# Interface mutations in a minibinder against a DUF222 domain-containing protein

The target was a DUF222 domain-containing protein from Mycobacteriaceae.

Target sequence: MVMSSTASAVAVALSPCERLEVLFEELAELCGQRNAIDGRIVEIVAEIDRDELWGATGVRSVPALVAWKTGCSPANARTITTIARRLAEFPRCAQGMREGRLSVDQVGVIAERAGEGSDEHYAQLASVATVTQLRTAVKLEPRTEPHPSPEPARAISKTTTEHGSCYRITLGHHDAAKFDAALASHRDALIAEWRADGVSD

Starting binder sequence: DVEELLAYAQEEYSEEEIKQGVIFMFYPEDFLEEFPSFRNLPNDEIQIYRNGDYQFKLFMTKNNVSLIVKKLSEDELDN

Structure prediction before any mutation:
């Protein structure tokens, strides 16, 4: 006996808002998976670099190995290599990648320029900062040895325009007075040179 | 005091720049000297503050303080 039924597939159109929500959910899942995979790739590259396993392959460098084996651009290969070489300095960032929370781009910005002991800071900062903000934060971090200075807050910024560069300098009152005196002294020296030239006639 | 943070950001950046979000970095000692009202700021925990349309994300660890200041858009305020 044949059971016959008319199966009607009614396509229920989601609203634009509902479609966007579904797409955002899938995007988040895929990005999390990609981040975890990249975290493992970085770990593999770190082992290859640390133990010098790449020399038998005939490649000229670790970035060349990475580009060859993963099919990524030379820039991406350099980013992966940079992370891998500093991976031991950034265990919380590495964990963030494995857990899908941090992208190779975020950790790449950190590993490129972040200072010693900054892992905990940047691993958490990345959760609330854009990659652009994270890059700015890393650039603003002091690069020299830690300075145990009791000095007042000092800030230096530079903005470059088509007309030139603008520097903003914030100094404590003592340092500002010294700075002002140096500027005035230089100006006075120039004025004295002009007057001496005219008087020495 | 969040009003001090806002004034600090507005001295350095335009409203359009703050609408995009701006970030500052300090040594912890320098930050606390500039903003003594935050001397009890917890370490290792991101703090989020509001002053009107402005959001402040403040984060102190051993060697660094990050401050993000953003003027929230109408859509962001409705959340």
């Amino acid at each position: 006996m044949v059971m016959s039924s008319t199966a009607s597939a009614v396509a229920v159109a989601l609203s634009p808002c509902e479609r966007l929500e579904v797409l955002f959910e899938e995007l988040a899942e895929l990005c999390g998976q990609r981040n975890a995979i990249d975290g493992r790739i970085v770990e593999i590259v770190a082992e290859i670099d640390r133990d010098e396993l790449w020399g038998a392959t005939g490649v000229r460098s670790v970035p060349a190995l990475v580009a060859w084996k993963t099919g990524c651009s030379p820039a991406n290969a350099r980013t992966i290599t940079t992370i891998a070489r500093r991976l031991a300095e950034f265990p919380r960032c590495a964990q963030g990648m494995r857990e899908g929370r941090l992208s190779v781009d975020q950790v790449g910005v950190i590993a490129e320029r972040a200072g010693e002991g900054s892992d905990e800071h940047y691993a958490q900062l990345a959760s609330v900062a854009t990659v652009t903000q994270l890059r700015t934060a890393v650039k603003l971090e002091p690069r020299t040895e830690p300075h145990p200075s009791p000095e007042p807050a000092r800030a230096i910024s530079k903005t470059t325009t088509e007309h030139g560069s603008c520097y903003r300098i914030t100094l404590g009152h003592h340092d500002a007075a010294k700075f002002d005196a140096a500027l005035a002294s230089h100006r006075d020296a120039l004025i004295a040179e002009w007057r001496a030239d005219g008087v020495s006639d | 005091d969040v009003e001090e943070l806002l004034a600090y950001a507005q001295e350095e950046y335009s409203e359009e720049e703050i609408k995009q979000g701006v970030i500052f970095m300090f040594y912890p000692e320098d930050f606390l000297e500039e903003f003594p009202s935050f001397r009890n700021l917890p370490n290792d925990e991101i703090q989020i503050y509001r002053n009107g349309d402005y959001q402040f994300k403040l984060f102190m660890t051993k060697n660094n303080v990050s401050l993000i200041v953003k003027k929230l858009s109408e859509d962001e305020l409705d959340n």

All structures and effects reported here were computationally predicted, not measured.

## Strand 4 and the loop at position 44

In round 1, D44G+N64L likely favored complex formation and became the reference, the best design so far and the basis for further mutations. Glycine in the binder's loop removed an aspartate that lay near the like charge of target Glu120. On strand 4, Asn64 had contacted only target His121, whereas Leu64 also reached Tyr122, Glu141 and Pro142. Reduced repulsion and broader nonpolar packing may both have contributed.

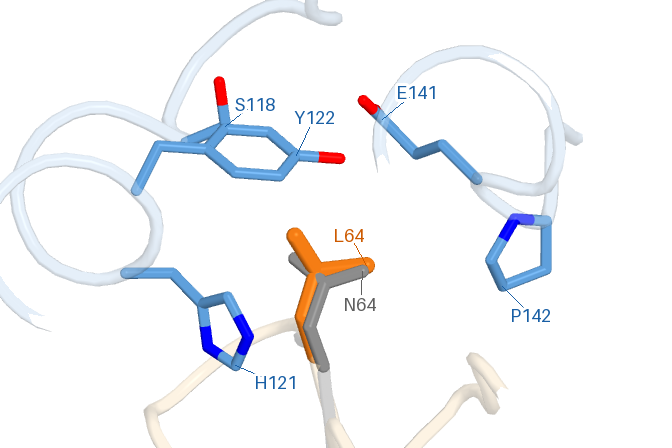
N64L near target His121, Tyr122, Glu141 and Pro142, with the old side chain gray, the new one orange and target residues blue. Dashes in these pictures mark polar contacts in a single prediction; only those that persist from model to model count as bonds in the text.

In round 2, S66L+I68T was predicted to make the binder far less potent than the reference. On strand 4, Ser66 had hydrogen-bonded to target His121 and rested against Leu125, while Ile68 had grazed the target around Val128 and Ala129. The variant could not be placed reliably. Leucine cannot form the serine's hydrogen bond, a plausible but unisolated cause.

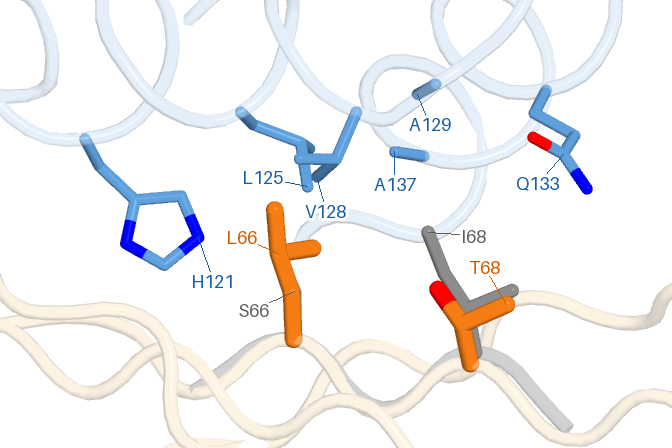
S66L+I68T overlaid on the reference pose, near target His121, Leu125, Val128 and Ala129.

## Strand 1 and the adjoining loop

In round 3, M25Q ranked about level with the reference for predicted binding and was not kept. Met25, on strand 1, had lain against target Tyr122, Ala137 and Leu140. Glutamine still met the latter two and formed hydrogen bonds to Tyr122 and the Ala137 backbone. A flexible side chain of similar length apparently sufficed, with the new bonds perhaps offsetting the cost of burying an amide.

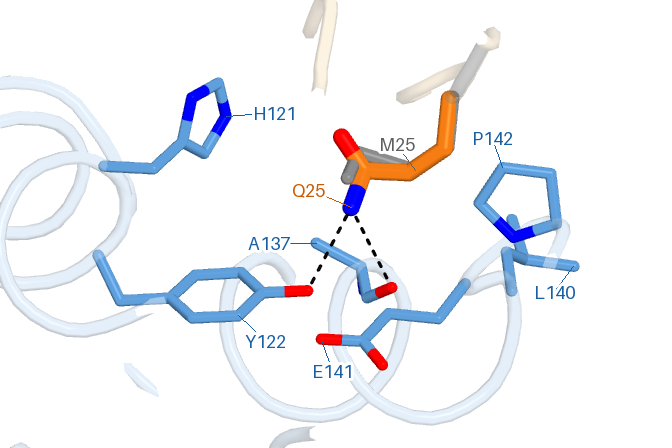
M25Q near target Tyr122, Ala137 and Leu140, with the earlier binder overlaid on the new pose.

In round 4, M25Y+T61S sharply reduced modelled target engagement. The reference's Thr61, on strand 3, had contacted target Glu120 and hydrogen-bonded to His121, but no dependable complex emerged for the variant. A rigid tyrosine ring may not have fitted the space used by binder Met25, and serine kept the threonine's hydroxyl but lacked its methyl group.

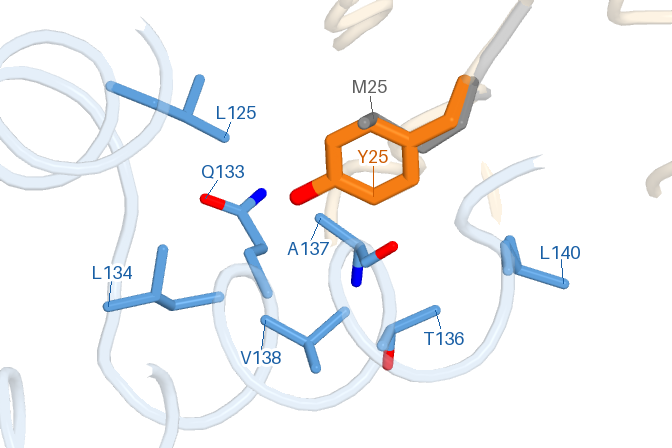
M25Y overlaid on the reference pose, near target Leu125, Ala137 and Leu140.

In round 5, Y27R far outperformed the reference in predicted binding and was carried forward. Both side chains at this loop position lay against target Pro142, but the hydrogen bond moved from the backbone of Pro142 to that of Arg143. Arginine's long, flexible hydrogen-bond donor may suit this target loop, although so small a change in contacts hardly explains the size of the gain.

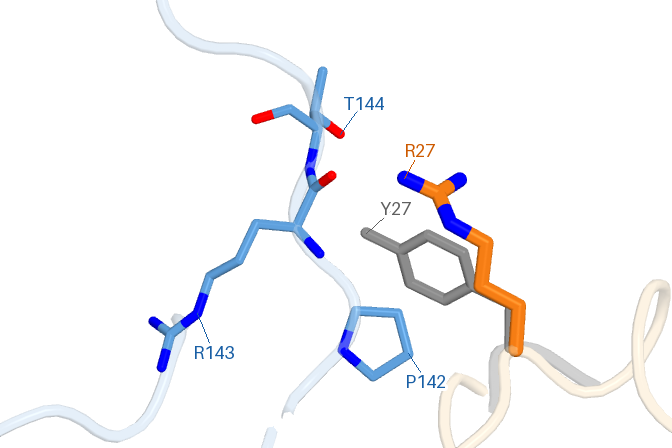
Y27R beside target Pro142, Arg143 and Thr144.

In round 6, R27P+F59W amounted to a large downgrade in expected binding. Proline, which has no hydrogen-bond donor, lost the arginine's contacts with target Pro142 and Arg143. On strand 3, Phe59 had met target His121 and Gln124, whereas tryptophan met His121, Tyr122, Leu125 and Glu141. Its wider reach either failed to compensate for the loop contacts or was itself unfavorable.

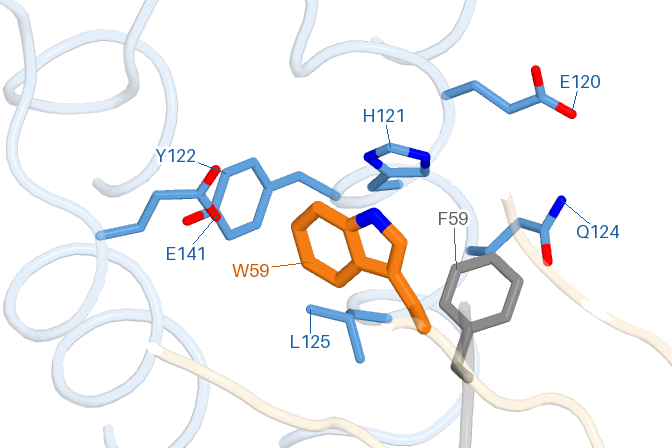
F59W among target His121, Tyr122, Gln124, Leu125 and Glu141.

## The face formed by strands 1, 3 and 4

In round 7, I23K+T61H likely disfavored complex formation strongly. Ile23, on strand 1, had touched target Thr136, and binder Thr61 had hydrogen-bonded to target His121. The variant's position on the target was uncertain. A charge at a nonpolar contact, or a bulky ring replacing the small threonine, could have been responsible.

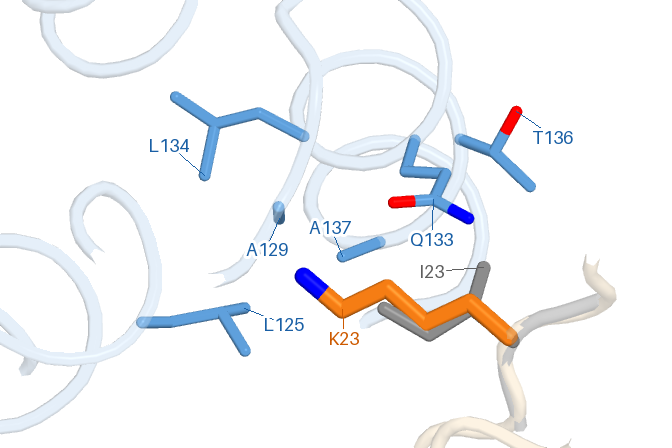
I23K overlaid on the reference pose, near target Gln133, Thr136 and Ala137.

In round 8, K57R+L64V was expected to leave the binder much less potent. Lys57, on strand 3, had leaned on target Val128, and binder Leu64 had spanned target His121, Tyr122, Glu141 and Pro142. No trustworthy arrangement was obtained. Both mutations look conservative, but valine is shorter and branches nearer the backbone, while arginine has a broader charged tip, so either could have spoiled the fit.

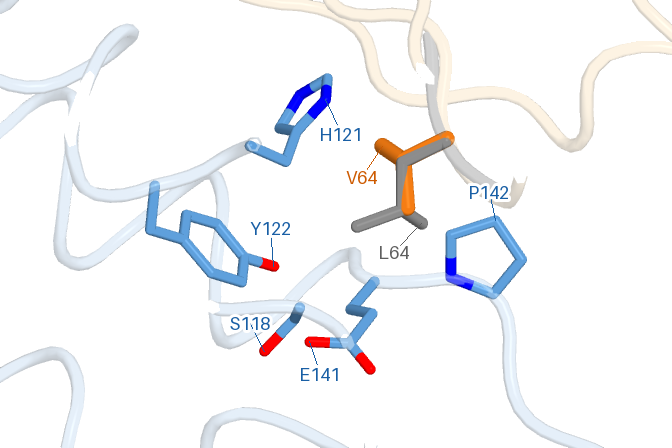
L64V overlaid on the reference pose, near target His121, Tyr122, Glu141 and Pro142.

In round 9, I46R+L64Y ranked far below the reference for computed binding. The binder's loop residue Ile46 had made a hydrophobic contact with target Val128, which a charged arginine may suit poorly. Tyrosine may also have been too large for the site of binder Leu64. Without a reliable model of the complex, neither explanation could be checked.

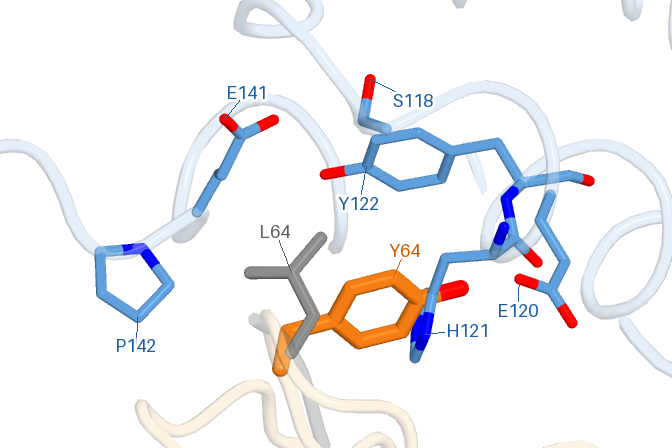
L64Y overlaid on the reference pose, near target Ser118, His121, Tyr122 and Pro142.

In round 10, I23L+F59V gave predicted engagement comparable to the reference and was not adopted. Binder Leu23 added target Gln133 and Ala137 to the existing Thr136 contact, while binder Val59 kept target His121 and exchanged Gln124 for Leu125. The backbones of binder Gly44 and Leu64 gained hydrogen bonds to target Gln124 and His121, respectively, and binder Ile68 lost target Val128. Both aliphatic replacements seemed tolerated, though opposing effects may have cancelled.

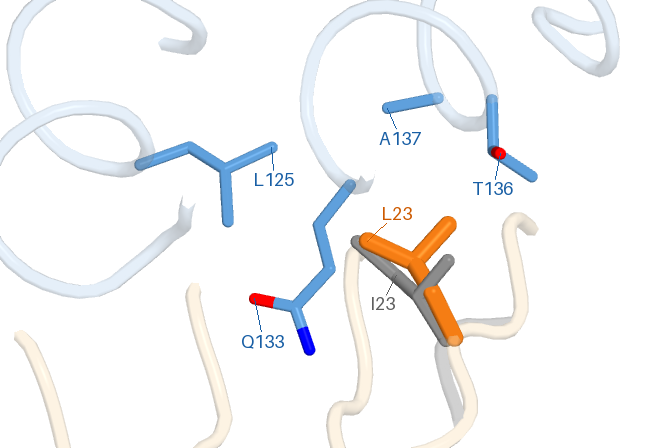
I23L near target Gln133, Thr136 and Ala137, with the earlier binder overlaid on the new pose.

In round 11, F59T+T61L fell far short of the reference in predicted binding. The variant could not be positioned with confidence. These strand 3 mutations removed both the ring that had covered target His121 and Gln124 and the hydroxyl available to bond with His121, so weakened support around that histidine was a plausible cause.

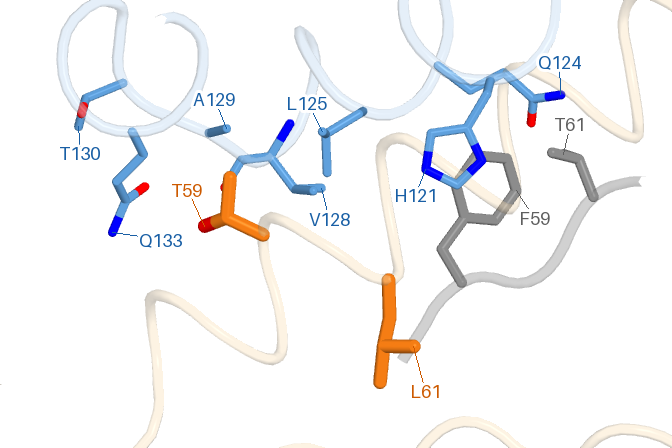
F59T+T61L overlaid on the reference pose, near target His121, Gln124, Leu125 and Val128.

In round 12, I23F+L64D was a severe downgrade in modelled binding, and the arrangement of the complex was unresolved. Aspartate would replace the leucine's nonpolar contacts with a negative charge near target Glu141. Phenylalanine may also have crowded the target helix at Thr136, where isoleucine had fitted.

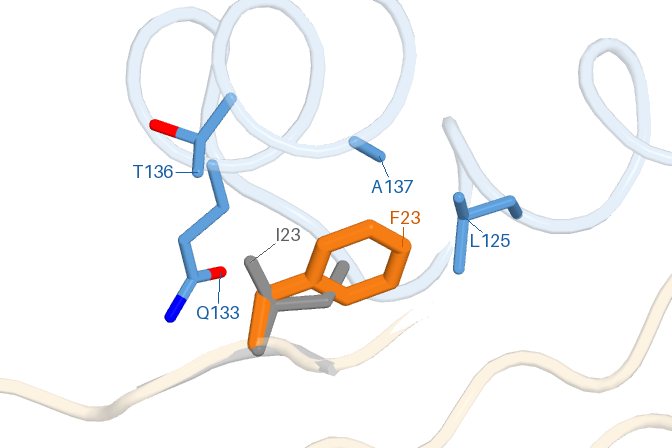
I23F overlaid on the reference pose, near target Leu125, Gln133, Thr136 and Ala137.

## Contacts around target Thr136 and Glu120

In round 13, E12K+I23V likely favored complex formation, and the variant became the reference. Binder Val23 contacted target Gln133, Thr136 and Ala137, where isoleucine had met only Thr136. Binder Lys57 gained a hydrogen bond to the target Val128 backbone, binder Met25 reached target Glu141, and binder Ile68 traded target Val128 for Gln133. The smaller valine may have let the strands seat more closely. Position 12, on the binder's helix 1, had no persistent target contact before or after, but an indirect contribution could not be excluded.

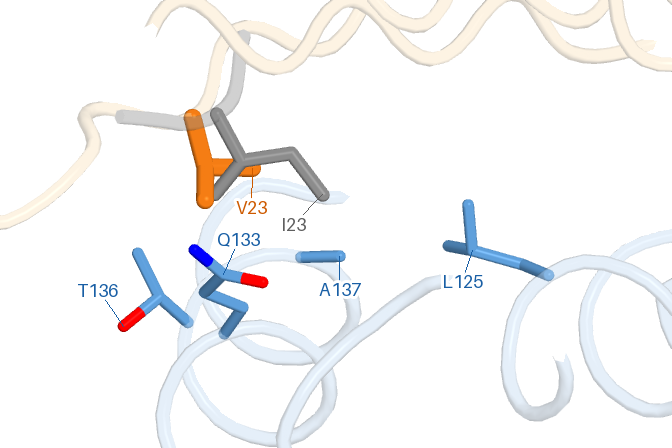
I23V beside target Leu125, Gln133, Thr136 and Ala137.

In round 14, V23Y+G44K was predicted to render the binder far less potent. Binder Lys44 formed a salt bridge with target Glu120, and binder Arg27 and Asn63 gained hydrogen bonds to the target backbone. However, Tyr23 lost target Gln133, binder Lys57 lost its hold on target Val128, and binder Ser66 left target Leu125. The large ring may have displaced the strands, outweighing the added polar contacts, although its effect was not isolated.

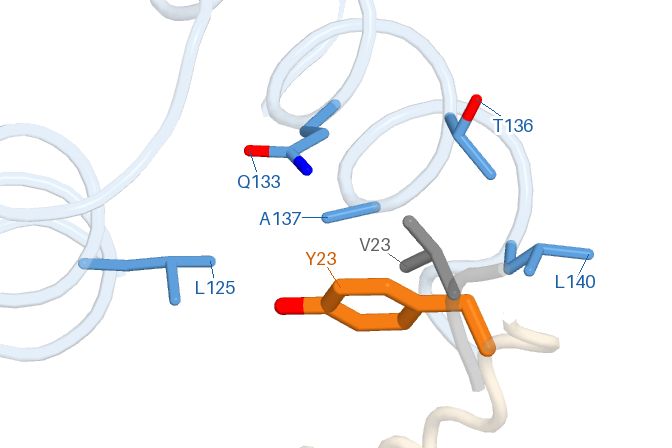
V23Y beside target Gln133, Thr136, Ala137 and Leu140.

In round 15, G44T+L64S ranked below the reference for predicted binding. Binder Thr44, like glycine, only brushed the target. Binder Ser64 retained target His121 but lost Tyr122, Glu141 and Pro142, while binder Met25 shifted from target Glu141 to Pro142. The loss of leucine's reach seemed the likelier cause, in keeping with round 1.

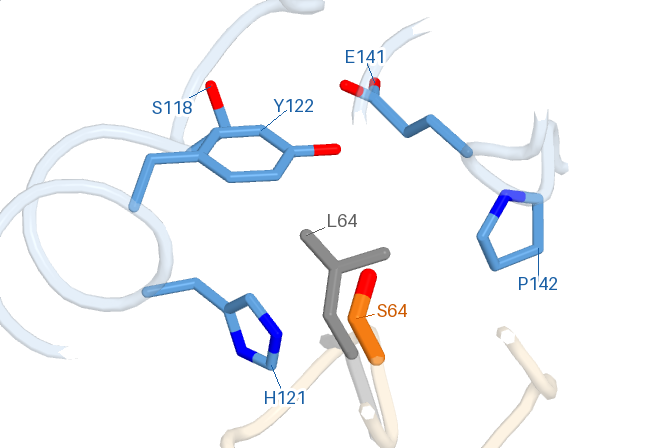
L64S near target His121, Tyr122, Glu141 and Pro142.

## Binder Phe59 and Met25

In round 16, F59A reduced computed target engagement. Alanine made only glancing contact with target His121 and Leu125, where the ring had rested on His121 and Gln124. A new hydrogen bond from the binder's Leu64 backbone to target His121 apparently did not make up for the lost nonpolar surface.

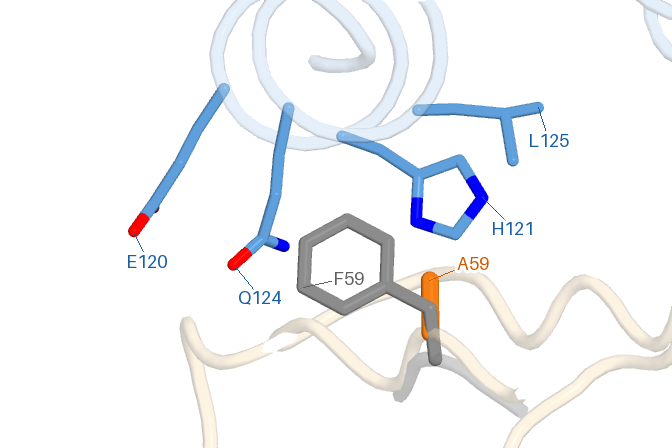
F59A near target Glu120, His121, Gln124 and Leu125.

In round 17, M25L greatly underperformed the reference in predicted binding. The binder sat differently on the target, with Leu25 against target Gln133, Thr136 and Ala137, whereas methionine had met Tyr122, Ala137, Leu140 and Glu141. Given that glutamine was tolerated, this site appeared to need length and an unbranched stem more than hydrophobicity alone.

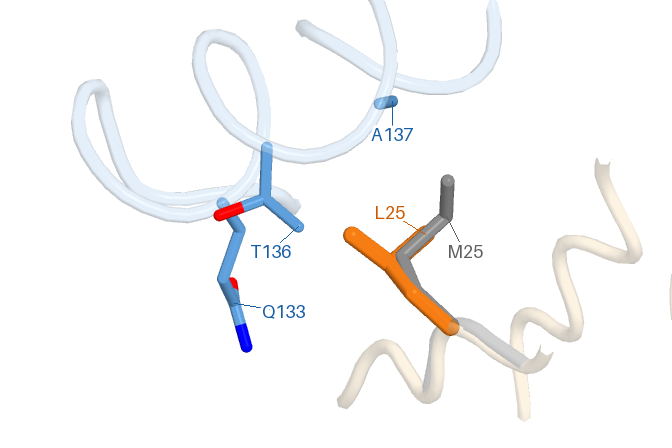
M25L near target Gln133, Thr136 and Ala137, with the earlier binder overlaid on the new pose.

In round 18, F59L was roughly neutral for expected binding and was not retained. Leucine preserved the contacts with target His121 and Gln124 and added Leu125, while the binder's Gly44 backbone gained a hydrogen bond to target Gln124. Together with the alanine result, this suggested that position 59 needed nonpolar bulk but not an aromatic ring.

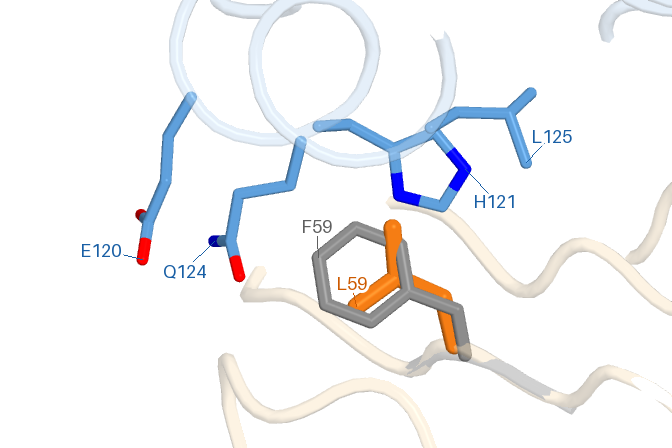
F59L near target Glu120, His121, Gln124 and Leu125.

## The whole interface

The best design was that of round 13, which carried E12K+I23V+Y27R+D44G+N64L. It ranked far above the start for predicted binding, and its interface was modelled with confidence.

Final binder sequence: DVEELLAYAQEKYSEEEIKQGVVFMFRPEDFLEEFPSFRNLPNGEIQIYRNGDYQFKLFMTKNLVSLIVKKLSEDELDN

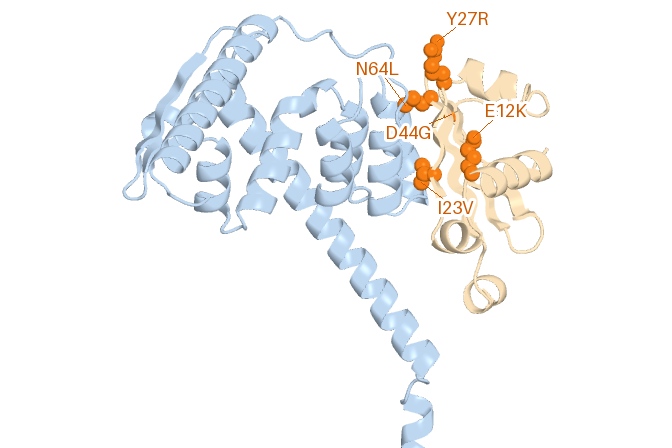
The final complex, with the target pale blue, the binder pale orange and side chains that differ from the start as orange spheres.

The predictions favored a binder whose strands lay closely fitting side chains against the target's helices. Around target His121 and Tyr122, this meant leucine at binder position 64, phenylalanine or leucine at 59, and the small hydrogen-bonding residues Thr61 and Ser66. Along target Gln133 to Leu140, it meant an aliphatic residue at binder position 23, valine in the best design, and a long, flexible methionine or glutamine at 25. Binder Ile46, Lys57 and Ile68 covered the target around Val128 and Ala129. In the binder's loops, the predictions favored arginine at 27, beside target Pro142, and, jointly with Leu64, glycine over aspartate at 44, near target Glu120.

The clearest choices to avoid were leucine at binder position 25 and alanine at 59, each tested alone. On the less certain evidence of paired mutations, the predictions also disfavored aromatic residues or lysine at 23, tyrosine at 25, proline at 27, and replacements for Thr61, Leu64 or Ser66. Extra hydrogen bonds or a salt bridge did not rescue predicted binding in variants that had lost close packing.